A tryptophan in a loop marks this site on an Actinomycetes protein containing a Cupin 2 conserved barrel domain. It shares the surface with several acidic residues, an arginine, two leucines and a glycine-rich loop. The binder is a nanobody of 114 residues.

Target sequence: MDERDRRAAGPTYPYWVLERGLQGLTTMRRAELDGFVSRTLGGRAAPSAVLDVPGDFQNVSFVHLPVGWVGEWHESPYPQWVVALEGRWFIEPQDGTRVEMGPGDLHWGGDQGTDDVGGGKGHRSGQLGDGPCLLMMVQRTR

Starting nanobody: DVQLQESGGGLVQAGGSLRLSCAASGSIDSLFQIGWWRQAPGKEREFVARIYNDGSTLLADSVKGRFTISIDSAENTLALQMNRLKPEDTAVYYCFAVKGRLYWGQGTQVTVSS

In silico complex, binder last:
């Protein structure tokens, strides 16, 4: 098995990209993390498959969405990774491609500088289900 | 594709009323949203009103209390009832809809004379 085959057999992880799409409408696009390569993280630790994500990620926020929380039309404040740690929630962009997410679901918030459509910019969101939703946001400030 | 056709525009005296209609080629109930924008000569396009697939509505502050937006599912049309019209309401009114994409009608002229 050559080097290309070994690297191509690495893991992948699905996520969503919240971004400007067709005609400038915001959308949720399905994507995959891939390109994991084997390396040692440190010391004598056994090798693991690693994917490094470039960028200056300077701020980490944990956001608690209580039951019934409504996120009226707004933009992601920064380019940011968002992962649901507990509970469920949704994102609804301007094109109507609503995505519901729960623990382990990941998205990239890239809907800055968007146009007004129907009286709203960015996306709409809200908490789902019987329990609160806890999110981790990792923000790229540069 | 969604095709939209406006009707009901015309000339009306200030204080009067007009009802605009927008016919859609497919079921209006299948759209994410449908509504109205307007454009006066030499000005940027301005949001007027919209209705979402969950039935919720939004009207621009400039028309609140004077305009009402509704859907007639039996006729498969969107309506904009415009009351107490002012010269400032003079514009081409465009129907718009979203279903994965943004669709526009051709526009209908509304002229409000003093």
């Amino acid at each position: 098995m050559d080097e290309r085959d070994r690297r191509a057999a690495g893991p992948t992880y699905p996520y969503w990209v919240l971004e400007r799409g067709l005609q400038g409408l915001t959308t949720m696009r399905r994507a995959e993390l891939d390109g994991f390569v084997s390396r040692t993280l440190g010391g004598r630790a056994a090798p693991s498959a690693v994917l490094d994500v470039p960028g200056d990620f300077q701020n980490v926020s944990f956001v608690h969405l209580p039951v019934g929380w409504v996120g009226e039309w707004h933009e992601s404040p920064y380019p940011q990774w968002v992962v649901a740690l507990e509970g469920r929630w949704f994102i609804e962009p301007q094109d109507g491609t609503r995505v519901e997410m729960g623990p382990g679901d990941l998205h990239w918030g890239g809907d800055q500088g968007t146009d007004d459509v129907g009286g709203g910019k960015g996306h709409r969101s809200g908490q789902l289900g019987d329990g609160p939703c806890l999110l981790m946001m990792v923000q790229r400030t540069r | 594709d969604v095709q939209l056709q406006e009707s009901g525009g015309g000339l009306v005296q200030a204080g009067g009323s007009l009802r605009l209609s927008c016919a859609a080629s497919g079921s209006i109930d299948s759209l994410f949203q449908i509504g109205w924008w307007r454009q006066a000569p030499g000005k940027e396009r301005e949001f007027v009103a919209r209705i979402y697939n969950d039935g919720s509505t939004l009207l621009a502050d400039s028309v609140k209390g004077r305009f009402t937006i509704s859907i007639d599912s039996a006729e498969n049309t969107l309506a904009l009832q415009m009351n107490r019209l002012k010269p400032e309401d003079t514009a081409v009114y465009y129907c718009f809809a979203v279903k994965g994409r943004l669709y526009w009608g051709q526009g209908t002229q509304v002229t409000v004379s003093s």

Every structure here is predicted, and every effect on binding is computed rather than measured. Numbering runs sequentially along each chain, not by an antibody scheme. All substitutions are in the binder, and each mutant is made from and compared with the parent, the best design so far.

The R101H mutant is predicted to bind about as strongly as the parent. In CDR3, Arg101 rests against target Leu22, whereas histidine only grazes target Gln23 and Leu25. The arginine's contact seems to contribute little, and the parent stays unchanged.

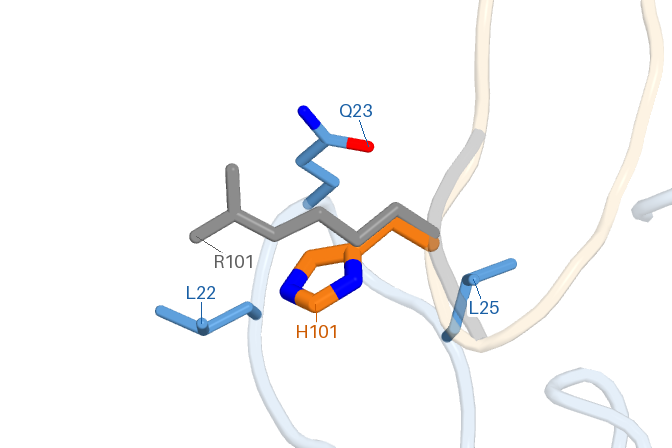
R101H beside target Leu22, Gln23 and Leu25, with the old side chain gray, the new one orange and target residues blue. Each close-up shows one of several predicted models, with close polar atoms joined by dashes; a bond that most other predictions lack is treated as absent in the text.

One would expect L102G to bind far more weakly than the parent. Binder Leu102 lies against target Leu25 and hydrogen-bonds through its backbone to target Gln23. With glycine, no reliable complex is predicted, perhaps because the side-chain contact is gone and the backbone is freer to move. Leucine stays.

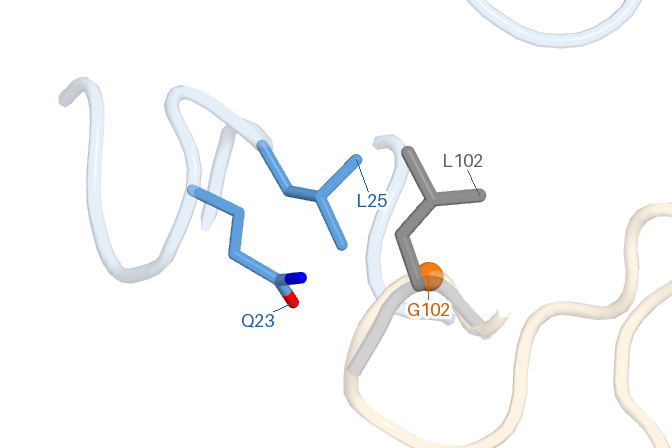
L102G overlaid on the parent's pose, with target Gln23 and Leu25.

The binder bearing Y52E is predicted to stick far worse than the parent and is dropped. Tyr52 in CDR2 hydrogen-bonds to target Trp73 and lies against both it and Arg124, while the mutant has no dependable placement. Although glutamate could in principle pair with the arginine, it probably cannot replace the ring's broad surface.

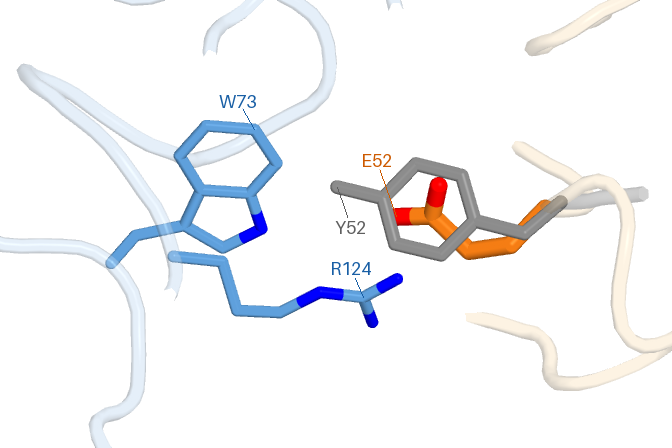
Y52E overlaid on the parent's pose, with target Trp73 and Arg124.

The F32Y+R50G+L58A mutant should, by prediction, bind more avidly than the parent. In CDR1, Phe32 touches target Trp73, Glu92, Gln94 and Gly96. Tyrosine keeps the Glu92 and Gly96 contacts and adds a hydrogen bond to Glu92, a natural partner for its hydroxyl. In CDR2, Gly50 gives up the arginine's bond to the backbone of target Gly118, and Ala58 retains little of the leucine's contact with target Gly119. Binder Gln33 and Tyr52 now bond to the Gly118 backbone instead, possibly because the smaller side chains let that loop settle differently. No single substitution can take the credit, and all three carry forward.

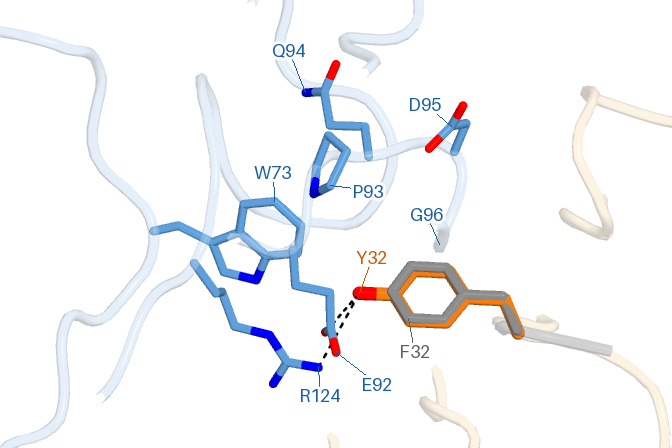
F32Y among target residues including Trp73, Glu92, Gln94 and Gly96.

With F96Y, the binder is computed to bind more weakly than the parent. Phe96 in CDR3 only brushes target Val117 and Gly118, and tyrosine brushes Gly118 alone. Meanwhile, binder Gln33 and Trp37 lose their hydrogen bonds to this loop's backbone, suggesting that the added hydroxyl disturbs its neighbours. Phenylalanine is retained.

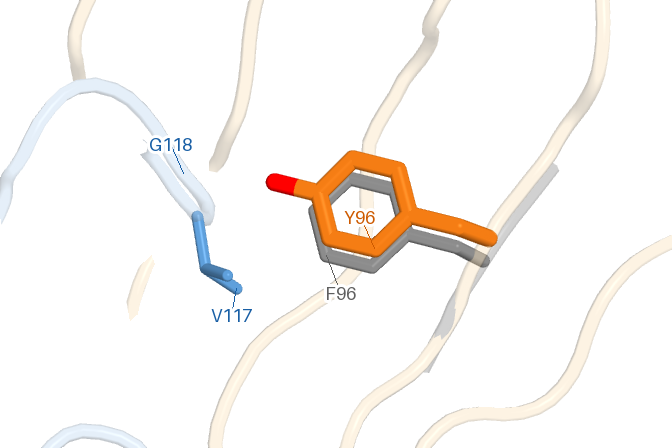
F96Y with target Val117 and Gly118.

One would expect A58Y to bind more tightly than the parent. Binder Ala58 scarcely reaches target Gly118 and Gly119, whereas tyrosine lies against target Glu72, Trp73 and Gly119 and hydrogen-bonds to Glu72. A large ring with a polar tip appears to suit this mixed aromatic and acidic patch, even though binder Gln33 loses its packing against Gly118. This mutant becomes the parent.

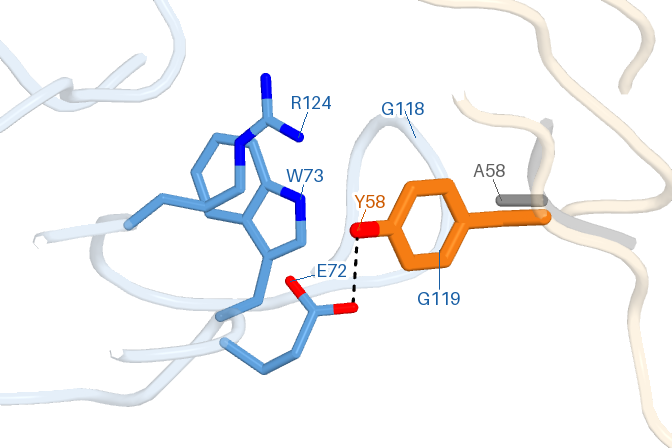
A58Y with target Glu72, Trp73, Gly118, Gly119 and Arg124.

The binder bearing Y52F+D54R+S56Y is modelled as sticking far worse than the parent, with no credible bound arrangement. All three original residues engage target Arg124: Tyr52 by packing, Asp54 by a salt bridge and Ser56 by a hydrogen bond. Placing a second arginine there may cause repulsion, but that cannot be separated from the other changes. None is kept.

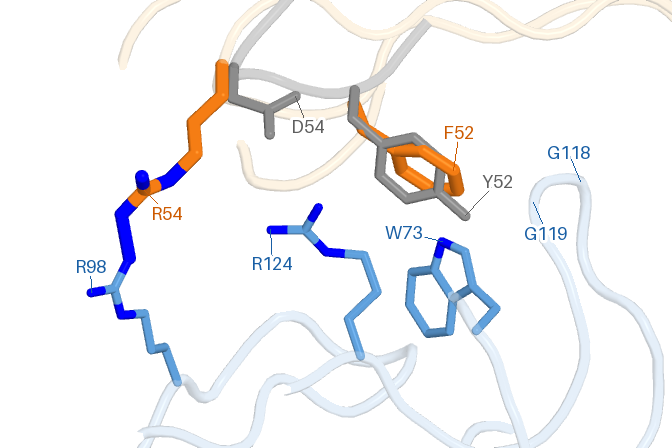
Y52F and D54R with target residues including Trp73, Gly118 and Arg124.

The S56R+V98S+G100I mutant is expected to bind far less avidly than the parent. In the parent, Ser56 bonds to target Arg124, Val98 rests on target Asp95, and Gly100 skims target Leu22, Leu25 and Asp95. The mutant cannot be placed reliably, so charge repulsion, lost packing and crowding in CDR3 remain only possible causes. The parent stands.

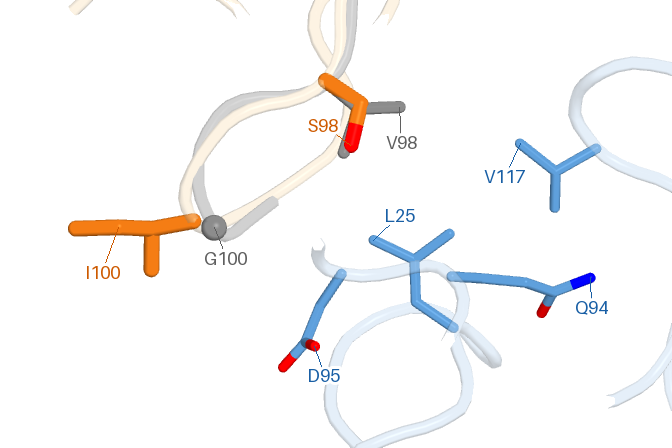
V98S and G100I overlaid on the parent's pose, with target Leu25, Gln94, Asp95 and Val117.

Evaluated alone, Y52F is predicted to bind more weakly than the parent. Phenylalanine still meets target Trp73 and now touches Gly119, but loses the hydrogen bond to the Gly118 backbone and the contact with Arg124. Binder Trp37 also loses its bond to target Val117, and binder Tyr58 its packing against target Glu72. The hydroxyl thus seems to help seat the surrounding interface, and tyrosine stays.

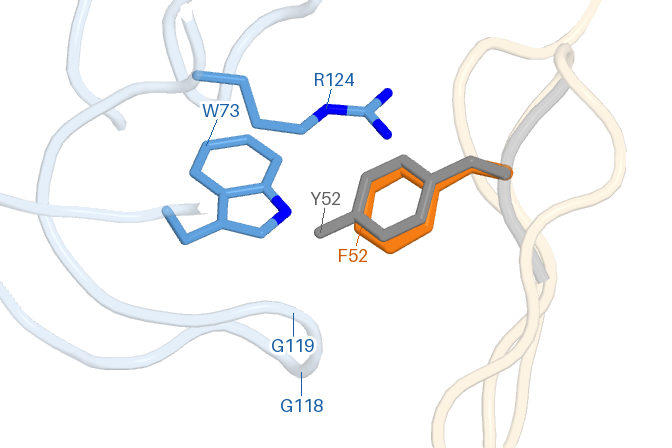
Y52F with target Trp73, Gly118, Gly119 and Arg124.

One would expect Y32S to bind far more weakly than the parent. Serine keeps a hydroxyl but is apparently too short to reach target Glu92, and it only grazes Asp95 and Gly96. Binder Gln33 and Trp37 lose their bonds to the target's glycine-rich loop. A backbone bond gained between binder Gly100 and target Asp95 does not compensate, and the substitution is discarded.

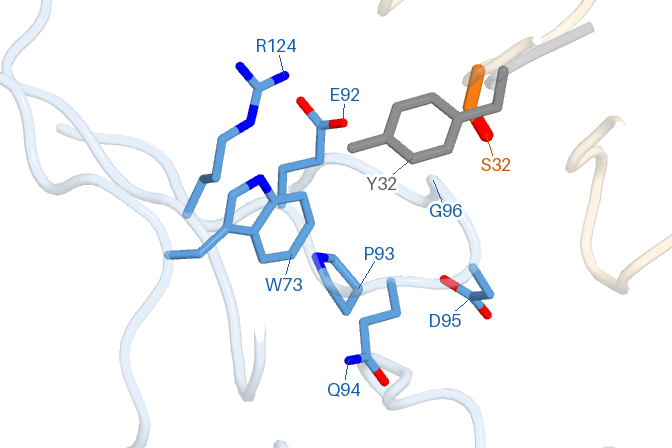
Y32S with target residues including Glu92, Asp95 and Gly96.

The binder bearing Y32V+V98T+R101T is predicted to stick far worse than the parent and is set aside. Valine cannot make the tyrosine's hydrogen bond to target Glu92, and the threonines replace residues that lean on target Asp95 and Gln23. The loss of Tyr32 is a plausible cause, but there is no trustworthy complex to inspect and the other substitutions may contribute.

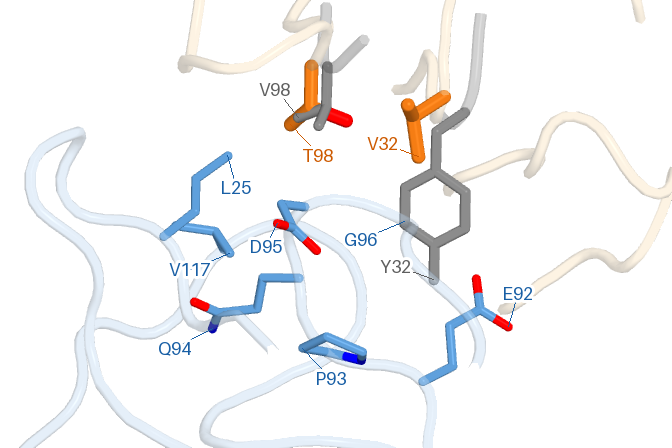
Y32V and V98T with target residues including Glu92, Asp95 and Val117.

The Y32H mutant should, by computation, bind far less avidly than the parent. Histidine touches target Glu92, Asp95 and Gly96 and bonds to the Gln94 backbone, while binder Gly100 gains a backbone bond to Asp95. The hydrogen bond to Glu92 is lost, as is that from binder Trp37 to target Val117. These exchanges do not fully explain so large a drop. Tyr32 remains.

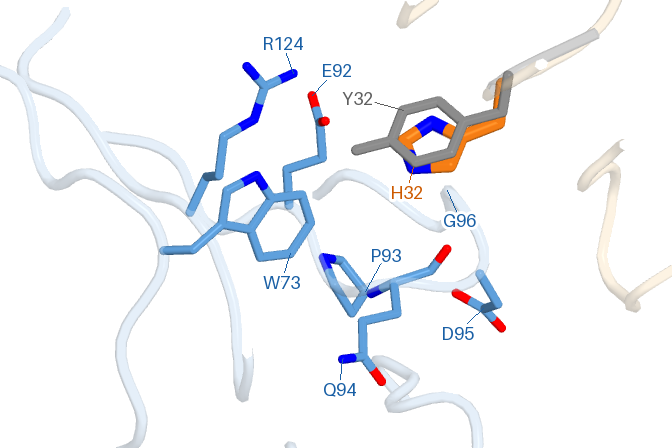
Y32H with target residues including Glu92, Gln94, Asp95 and Gly96.

With L102K, the binder is predicted to bind more strongly than the parent. Lysine preserves the contacts with target Gln23 and Leu25, including the existing hydrogen bond, and adds a bond to the Gln23 backbone. Its long hydrocarbon stem probably stands in for leucine while offering a polar end. Elsewhere, binder Tyr32 gains contact with target Gln94, and binder Gln33 shifts its bond from target Gly118 to Val117. The framework gives up a bond from Trp37 to target Val117 and a contact from Phe47 to target Gly119. Lys102 carries forward.

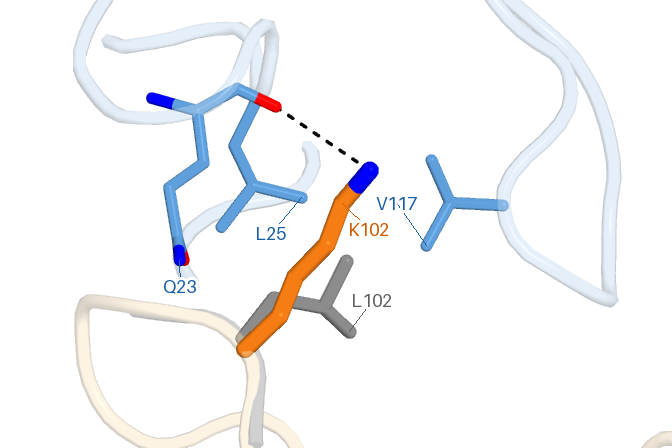
L102K with target Gln23, Leu25 and Val117.

One would expect Y32H+D54Y+S56Q to bind about as tightly as the parent. Binder His32 touches only target Gly96, Gln56 makes no lasting contact, and both the salt bridge and the hydrogen bond to target Arg124 disappear. However, binder Tyr54 bonds to target Trp73 and lies against Glu92 and Arg124, while binder Val98 and Gly100 gain contacts with target Asp95. These gains may offset the losses, though D54Y is not tested alone. The parent is kept.

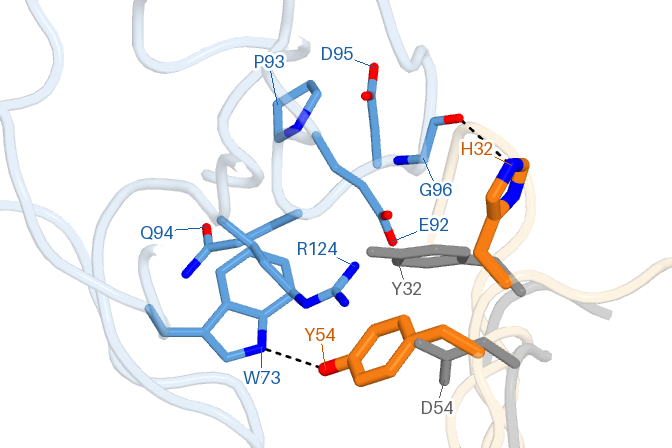
Y32H and D54Y with target residues including Trp73, Glu92, Gly96 and Arg124.

The binder bearing Y32N is computed to stick worse than the parent. Asparagine bonds to the backbone of target Gln94 and touches Gly96, but no longer engages Glu92. Added contacts from binder Tyr52 to target Gly118 and Arg124, and from binder Val98 to target Asp95, may soften the loss. The substitution is not adopted.

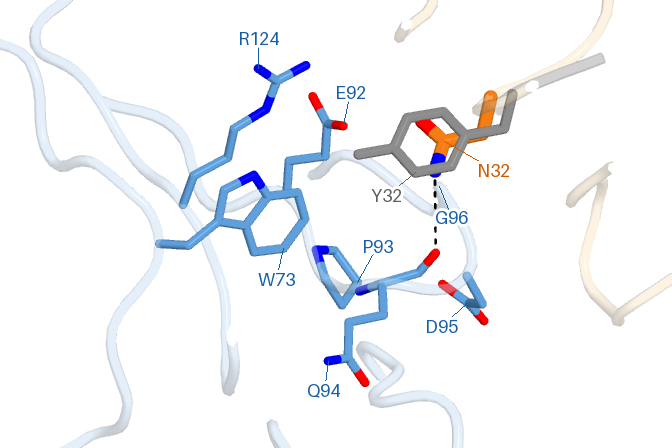
Y32N with target residues including Glu92, Gln94 and Gly96.

The best design overall is F32Y+R50G+L58Y+L102K. Its interface is modelled with confidence, and it is predicted to bind far better than the starting nanobody.

Final sequence: DVQLQESGGGLVQAGGSLRLSCAASGSIDSLYQIGWWRQAPGKEREFVAGIYNDGSTYLADSVKGRFTISIDSAENTLALQMNRLKPEDTAVYYCFAVKGRKYWGQGTQVTVSS

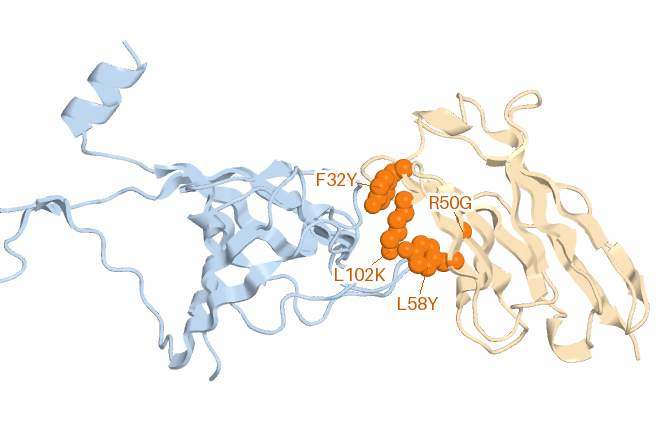
The whole final complex, with the target pale blue, the binder pale orange and side chains that differ from the start as orange spheres.

Against this target, the predictions favor tyrosines that both pack and hydrogen-bond. Binder Tyr32 bonds to target Glu92 and covers Gln94 through Gly96. Binder Tyr52 rests on target Trp73 and bonds to the Val117 backbone, and binder Tyr58 bonds to target Glu72 and Trp73. Target Arg124 is met by binder Asp54 and Ser56, although a combination with tyrosine at position 54 fares comparably.

The target's glycine-rich loop is held by binder Gln33, Trp37, Phe47 and Phe96, and glycine is accommodated at binder position 50. At position 102, the predictions favor a long side chain with a polar end beside target Gln23 and Leu25, while position 101 accepts either arginine or histidine. They argue against replacing Tyr32 or Tyr52 in isolation, adding a hydroxyl to Phe96, trimming position 102 to glycine, and combinations that put arginine at binder position 54 or 56.